Interviewer: The target is a DUF4142 domain-containing protein from a Chitinophagaceae bacterium.

Target sequence: MKKIVLICTLAILSLNSFSQTCEEREEKLLATIGGVSGTMLYNTYVLIDVAKDAFVKKIYETEKVTQLMNSQKGMFDFLIKSFEDNLKEKVFSKENDKNFIESIAESIKGLKNQAVLLLKITEDNSASNTEAYTKQKEKNWTAISTLLGIAEE

Starting minibinder sequence: SEKKKIMKKRTKFLIERLSLLLPAAQQLTKIYSFMDKEKAKAYKKQAKEIKALKKEAEELKKE

The two are predicted to dock like this:
């Protein structure tokens, strides 16, 4: 079952709605980091796929898609390194937080491959390249939806 | 002290993510303006929410 209305709203994420203990502020900060990280996965997944749709519909040409995907790849490389560095520095030390961050980083690697496969479609719009893209997209959605807790509707 | 240092690093982590998320939301707004105006409107609203949350995170960082 696909959820086509799921555009994450950040309106319920507020660092400033509580005037409470240091522990409560820490929990809110960590929850906000989780929500923003999940939104980042969802938005970048959608961005790659809607760019593919725009290419197929002739709304975007190869040059525009290439600019967008190269920008996404650079951002993904930065994010992967940033996650790894923060884990080394023990910024997130609780096991559940580490596992979540590591799962986010793995999902970003899959998204990077999805972007690469879109670039191959823009170079050669063959059935083979389209199939490879679709398989990666489905794998990425399975991973991302599981992390977001929206799998199995 | 040590706890304050970790919380500052986490706040920096959040600010970095918001700084990268904002252009993504803005790009989704732009693409969807050609393809689905309801989704473009939703991502435009999300971009405003990201800006507001980033401002809150910047204020938290100053503590």
């Amino acid at each position: 079952m696909k959820k086509i209305v799921l555009i994450c709203t950040l309106a319920i994420l507020s660092l400033n709605s509580f005037s409470q203990t240091c522990e409560e502020r820490e929990e809110k900060l960590l929850a906000t980091i989780g929500g923003v990280s999940g939104t980042m996965l969802y938005n970048t997944y959608v961005l790659i796929d809607v760019a593919k749709d725009a290419f197929v519909k002739k709304i975007y040409e190869t040059e525009k898609v290439t600019q967008l995907m190269n920008s996404q790849k650079g951002m993904f490389d930065f994010l992967i390194k940033s996650f790894e560095d923060n884990l080394k520095e023990k910024v997130f030390s609780k096991e559940n937080d580490k596992n979540f961050i590591e799962s986010i980083a793995e999902s970003i690697k899959g998204l990077k491959n999805q972007a690469v496969l879109l670039l191959k479609i823009t170079e050669d719009n063959s059935a083979s390249n389209t199939e490879a893209y679709t398989k990666q997209k489905e794998k990425n959605w399975t991973a991302i939806s599981t992390l977001l807790g929206i799998a199995e509707e | 002290s040590e706890k304050k240092k970790i919380m500052k690093k986490r706040t920096k982590f959040l600010i970095e993510r918001l700084s990268l998320l904002l252009p993504a939301a803005q790009q989704l707004t732009k693409i969807y303006s050609f393809m689905d105006k309801e989704k473009a409107k939703a991502y435009k609203k999300q971009a405003k929410e990201i800006k507001a949350l980033k401002k809150e995170a910047e204020e938290l960082k100053k503590e």

Designer: All the structures and outcomes here are computed predictions, and none has been measured.

Interviewer: The binder's Ile31 rests against the target's Val50 and Tyr60. With histidine in its place, predicted binding stays about the same. True or false?

Designer: True, so the starting design stays. Histidine keeps both partners and adds a hydrogen bond to Tyr60, while the binder's Tyr32 and Met35 lose contact with Val50. The gain and losses may cancel.

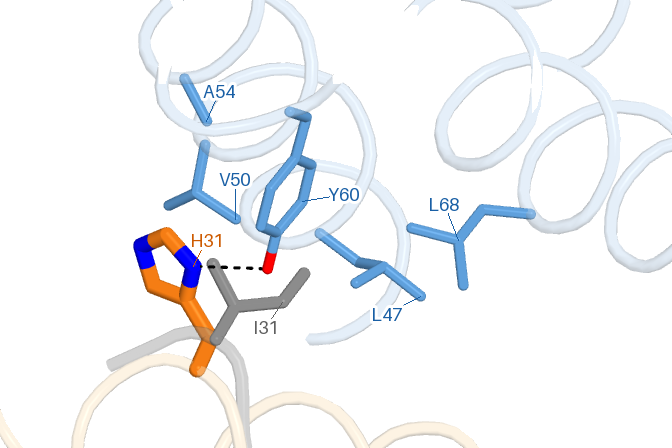
Histidine in place of Ile31 near the target's Val50 and Tyr60, with the old side chain gray, the new one orange and target residues blue. Throughout, dashed lines are the polar contacts of just the one model drawn; the text goes by what most predictions agree on, which may be fewer bonds.

Interviewer: Ala42, in the binder's second helix, touches the target's Ile7. Does valine there damage binding?

Designer: It does; predicted binding suffers badly. Valine only grazes the target's Val5. Its branched side chain may crowd the site or suit the helix less well, though the contacts don't explain so large a drop.

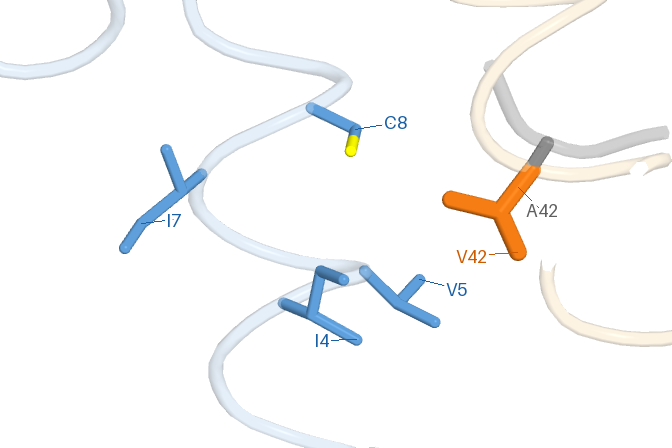
Valine in place of Ala42, with the target's Val5 and Ile7.

Interviewer: The binder's Phe34 leans on the target's Ile59. How would leucine there change the interaction?

Designer: It is predicted to strengthen it, and this variant becomes the best design so far. Leucine keeps the hydrophobic contact with Ile59, so a ring seems unnecessary. No new contact appears to account for the improvement.

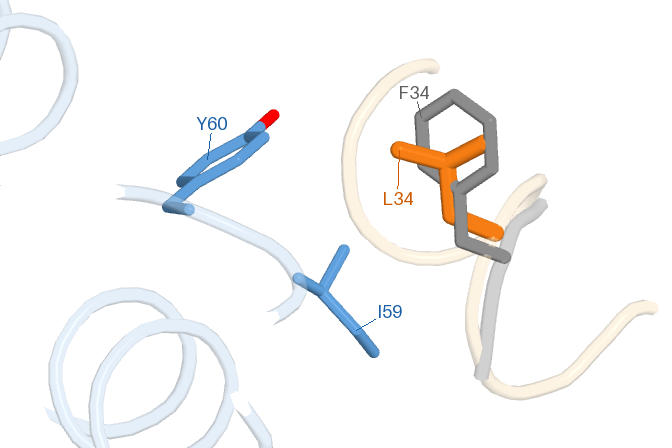
Leucine in place of Phe34, with the target's Ile59 and Tyr60.

Interviewer: In that design, the binder's Arg17 lies along the target's Met40 and Phe83 and hydrogen-bonds to Ser82. How would isoleucine there change engagement?

Designer: It weakens modelled engagement sharply, leaving no reliable bound arrangement. Arginine combines a greasy stem with a polar tip. Isoleucine cannot hydrogen-bond through its side chain, and its branch near the backbone may fit poorly.

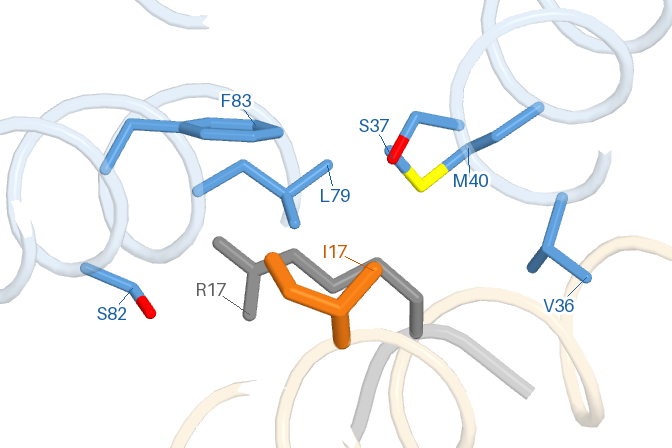
Isoleucine in place of Arg17, laid onto the earlier pose, with the target's Met40, Ser82 and Phe83.

Interviewer: The binder's Leu20 contacts the target's Met75, Phe78 and Leu79. If we introduce valine, should we expect improvement?

Designer: Yes, improvement is expected, and Val20 joins Leu34 in the best design so far. Valine touches the target's Met40, Met75 and Leu79, while the binder's Glu16 picks up Phe78. A shorter side chain may let the helix settle more comfortably against this hydrophobic patch.

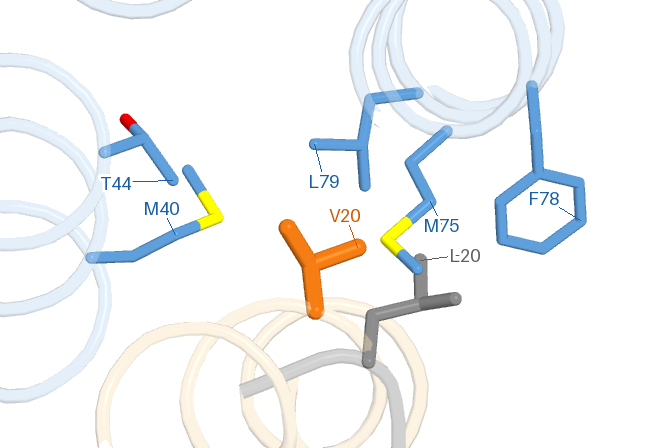
Valine in place of Leu20, with the target's Met40, Met75, Phe78 and Leu79.

Interviewer: The binder's Thr11 just brushes the target's Leu29. An isoleucine variant is predicted to bind about as well as the best design so far. True or false?

Designer: True, and Thr11 stays. Isoleucine makes fuller contact with Leu29, but the binder's Ala24 loses the target's Asn43. This position probably lies at the margin, where extra hydrophobic surface adds little.

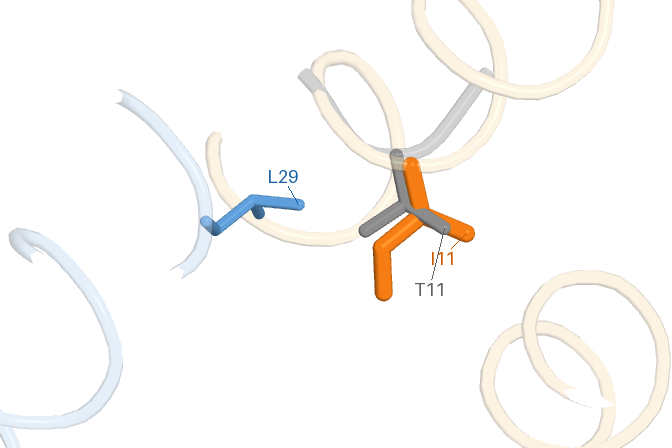
Isoleucine in place of Thr11, beside the target's Leu29.

Interviewer: Pro23, in the binder's first helix, meets the target's Met75. Assess whether phenylalanine there harms binding.

Designer: It does, severely, in the prediction, and no dependable complex emerges. The ring may be too large for the space. Proline also tends to bend a helix, so replacing it could alter a shape that suits the target.

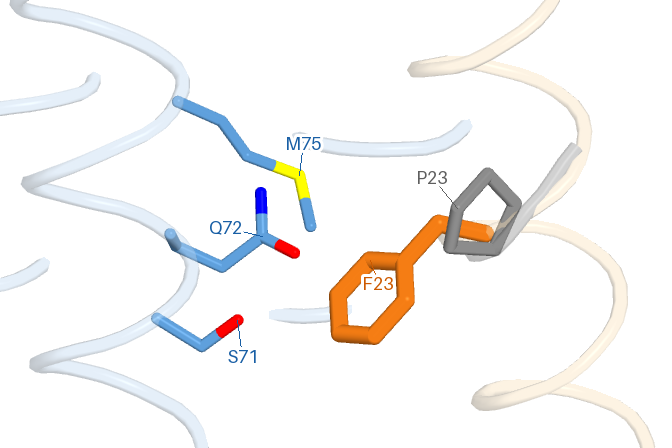
Phenylalanine in place of Pro23, laid onto the earlier pose, with the target's Gln72 and Met75.

Interviewer: The binder's Arg17 now touches the target's Met40 and Leu79 and hydrogen-bonds to Ser82. How would glutamine there affect the interaction?

Designer: It likely wouldn't change predicted binding, so arginine stays. Glutamine hydrogen-bonds to the target's Ser37 and contacts Phe83. Taken with isoleucine, this suggests the site wants a flexible side chain with a polar end, which need not be charged.

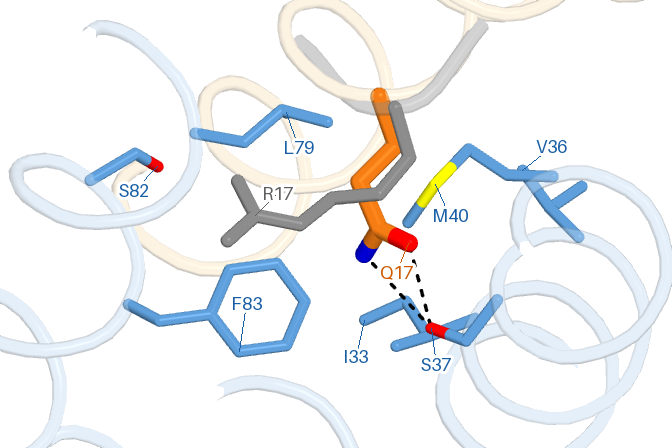
Glutamine in place of Arg17, with the target's Ser37, Ser82 and Phe83.

Interviewer: The binder's Leu28 sits against the target's Asn43, Val46 and Leu47. What would phenylalanine there do to engagement?

Designer: Predicted engagement falls steeply, and the binder's placement becomes uncertain. Both side chains are hydrophobic, so shape is the likely problem: a rigid ring may not fit where leucine nestles against the target's helix.

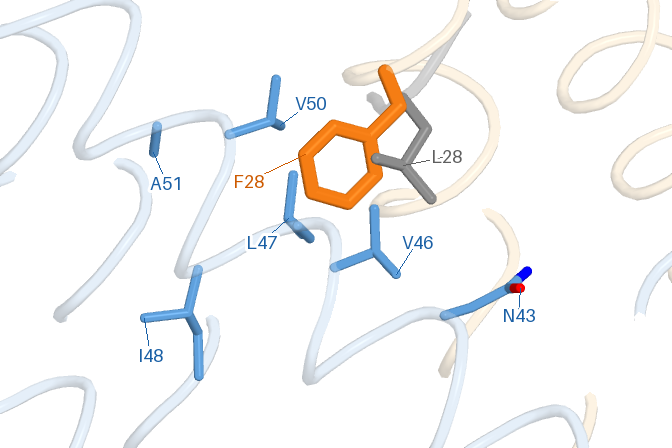
Phenylalanine in place of Leu28, laid onto the earlier pose, with the target's Asn43, Val46 and Leu47.

Interviewer: The binder's Val20 touches the target's Met40, Met75 and Leu79. With tyrosine in its place, should we expect a better binder?

Designer: No, expect a decline, so valine stays. Tyrosine keeps those partners and hydrogen-bonds to the target's Thr44 and Gln72, but the binder's Glu16 loses Phe78 and its Pro23 loses Met75. Bulk may displace the neighbours, consistent with valine also outdoing leucine.

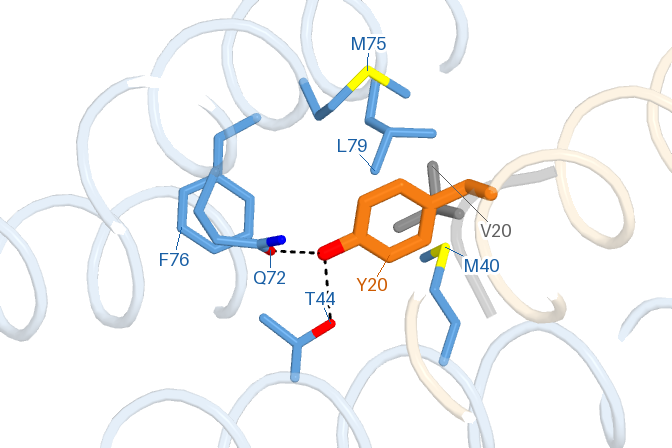
Tyrosine in place of Val20, with the target's Met40, Thr44, Gln72 and Met75.

Interviewer: The binder's Leu18 contacts the target's Val36. Alanine there leaves predicted binding about equal. True or false?

Designer: False; the variant is predicted to bind far worse. The binder adopts a different pose, with alanine against the target's Ile33. Leucine's reach toward Val36 probably helps hold the helix in position.

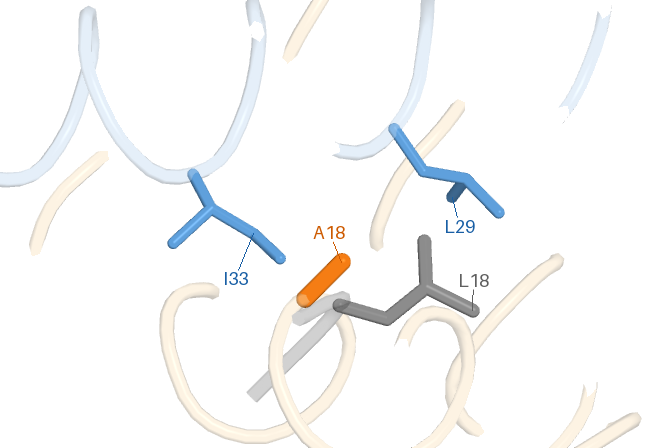
Alanine in place of Leu18, with the old binder laid onto the new pose and the target's Leu29 and Ile33.

Interviewer: Leu53, in the binder's second helix, touches the target's Leu15 and Thr32. Is aspartate there damaging?

Designer: Yes, predicted binding suffers greatly, with no convincing docked structure. Aspartate is short and charged, so it probably gives up hydrophobic contact while paying a price for shedding water.

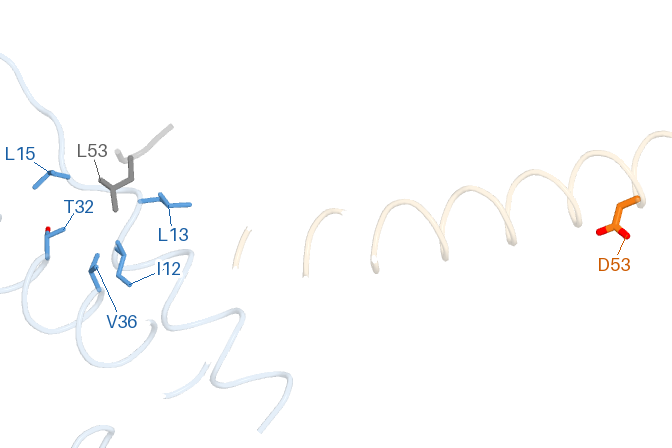
Aspartate in place of Leu53, laid onto the earlier pose, with the target's Leu15 and Thr32.

Interviewer: The binder's Leu14 lies against the target's Thr32, Ile33 and Val36. How would phenylalanine there change the interaction?

Designer: It is predicted to weaken it drastically, and no trustworthy pose results. As at the binder's Leu28, the space seems fitted to leucine, with little room for a broad ring.

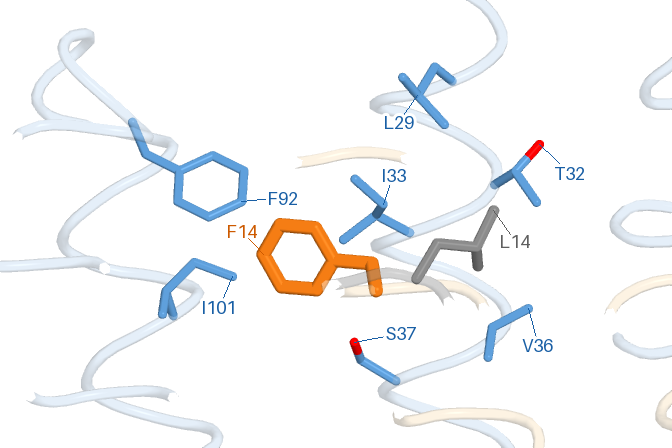
Phenylalanine in place of Leu14, laid onto the earlier pose, with the target's Thr32, Ile33 and Val36.

Interviewer: The binder's Glu49 now makes only glancing contact with the target's Leu10. How would alanine there alter engagement?

Designer: Modelled engagement weakens a great deal. Alanine skims the target's Ile12, and the binder's Glu56 loses its contact with Leu15 and its hydrogen bond to Asn16's backbone. Glu49 may help position the second helix, though its own faint contact doesn't explain the loss.

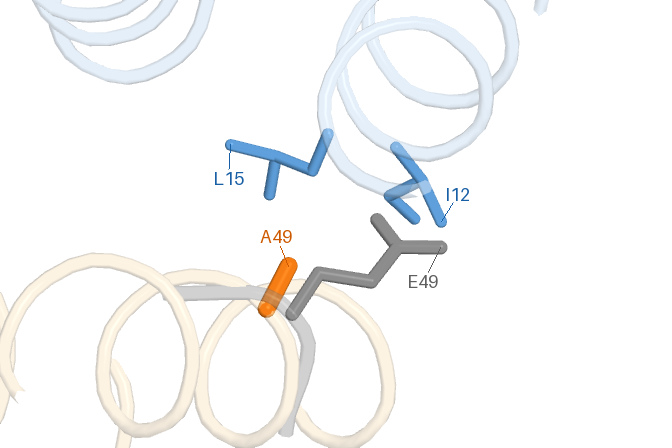
Alanine in place of Glu49, with the old binder laid onto the new pose and the target's Ile12 and Leu15.

Interviewer: Back to the binder's Leu53, against the target's Leu15 and Thr32. If we introduce lysine, should binding improve?

Designer: No, expect a steep decline, with no well-defined complex. Both positive and negative replacements fare badly here, which suggests the site needs an uncharged, hydrophobic side chain.

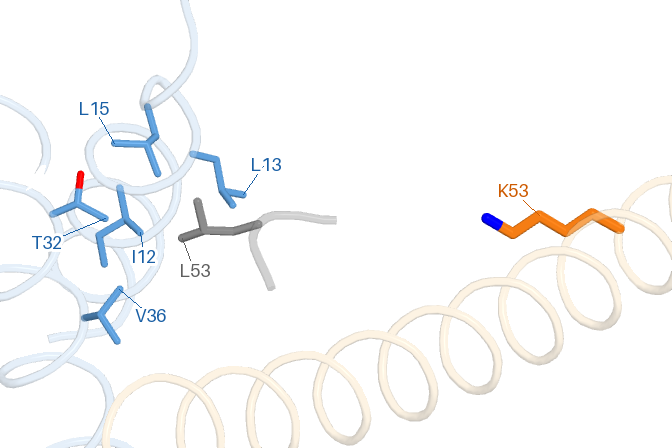
Lysine in place of Leu53, laid onto the earlier pose, with the target's Leu15 and Thr32.

Interviewer: The binder's Leu34 touches the target's Ile59. A tyrosine variant matches the best design so far in predicted binding. True or false?

Designer: True, about equal, and leucine stays. Tyrosine also rests on Ile59. A ring is therefore tolerated, so size alone doesn't explain leucine's advantage over phenylalanine.

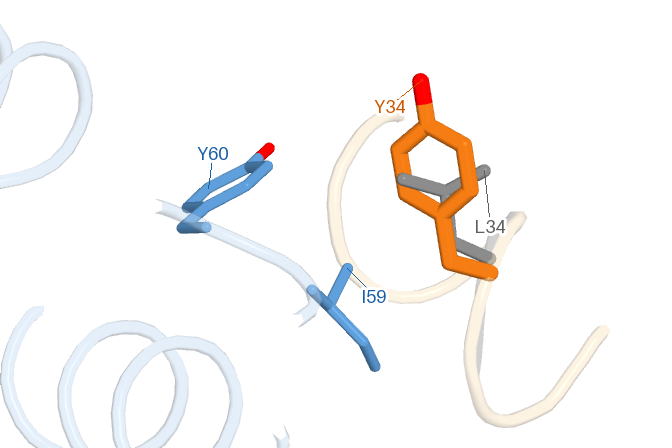
Tyrosine in place of Leu34, with the target's Ile59 and Tyr60.

Interviewer: The binder's Glu56 touches the target's Leu15 and Asn16 and hydrogen-bonds to Asn16's backbone. Assess whether leucine there hurts binding.

Designer: It does; the predicted loss is large. Leucine finds no lasting contact, the pose shifts, and the binder's Lys3 loses its salt bridge to the target's Glu26. The backbone hydrogen bond, which leucine's side chain cannot make, probably anchors this end of the binder.

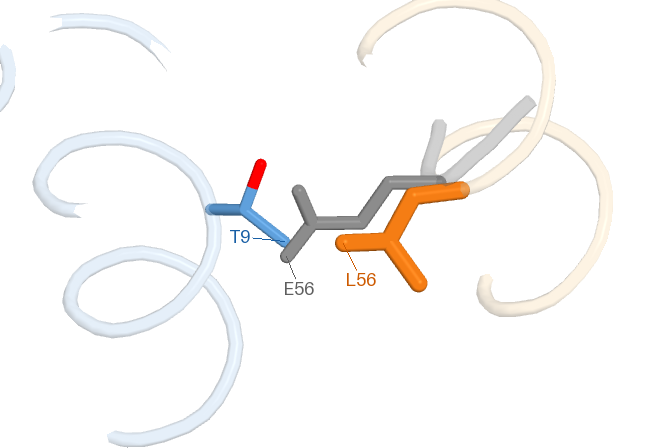
Leucine in place of Glu56, with the old binder laid onto the new pose and the target's Thr9.

Interviewer: Consider the binder's Leu18 again, beside the target's Val36. How would glutamate there change the interaction?

Designer: It would greatly weaken predicted binding, leaving the pose unresolved. A charge is a poor partner for valine. Together with alanine, this suggests the position needs both hydrophobic character and enough length.

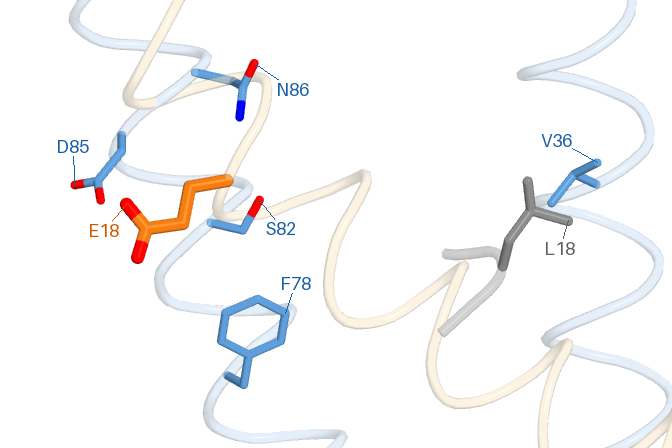
Glutamate in place of Leu18, laid onto the earlier pose, with the target's Val36, Phe78 and Ser82.

Interviewer: Glu63, at the binder's tail, forms a salt bridge with the target's Arg25. How would arginine there change engagement?

Designer: It leaves predicted engagement about unchanged, so glutamate stays. Arginine gives up the salt bridge and only brushes the target's Asn16. A charge pair at a flexible, probably exposed terminus seems to contribute little.

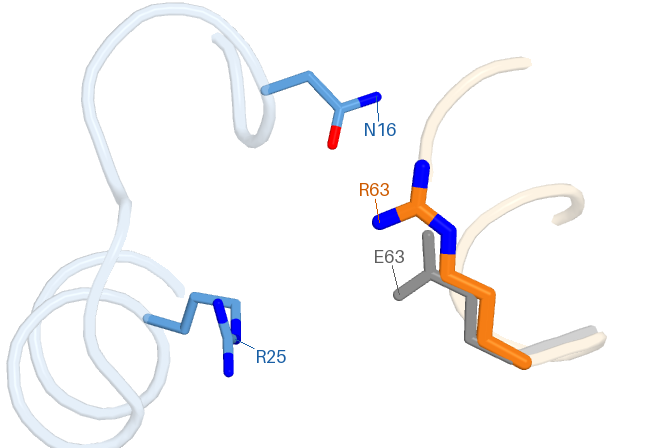
Arginine in place of Glu63, with the target's Asn16 and Arg25.

Interviewer: Which design is best overall?

Designer: The one with leucine in place of Phe34 and valine in place of Leu20. It is predicted to bind far better than the start, with a confidently modelled interface.

Final sequence: SEKKKIMKKRTKFLIERLSVLLPAAQQLTKIYSLMDKEKAKAYKKQAKEIKALKKEAEELKKE

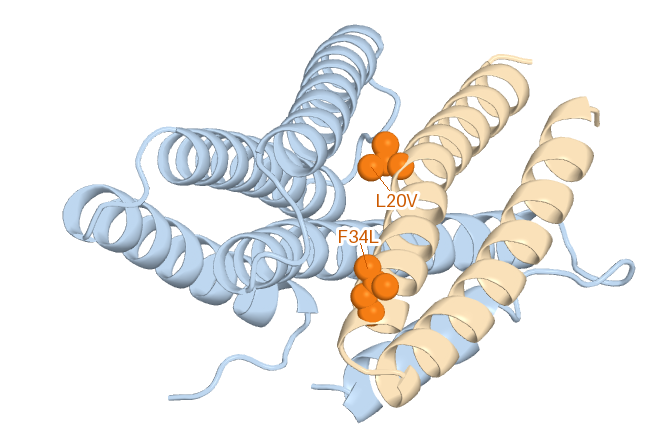
The final complex, with the target pale blue, the binder pale orange and side chains that differ from the start as orange spheres.

Interviewer: What does this target want from a binder?

Designer: The predictions favor a closely fitted hydrophobic face on the binder's first helix: Leu14 and Leu18 by the target's Val36, Leu28 by its Val46 and Leu47, and a compact Val20 by its Met40, Met75 and Leu79. They favor keeping Pro23, with leucine or tyrosine at binder position 34 and a flexible polar residue, arginine or glutamine, at 17.

On the binder's second helix, they favor a small Ala42, a retained Glu49, a hydrophobic Leu53 against the target's Leu15 and Thr32, and Glu56 hydrogen-bonding to the backbone of the target's Asn16. Binder positions 11, 31 and 63 each tolerate the replacement tried, without gain.

They argue against large rings at binder positions 14, 20, 23 and 28, charges at 18 and 53, shortening Leu18 or Glu49 to alanine, and hydrophobic replacements for Arg17 or Glu56. Added contacts are not enough to improve predicted binding; the fit of the surrounding interface appears to matter more.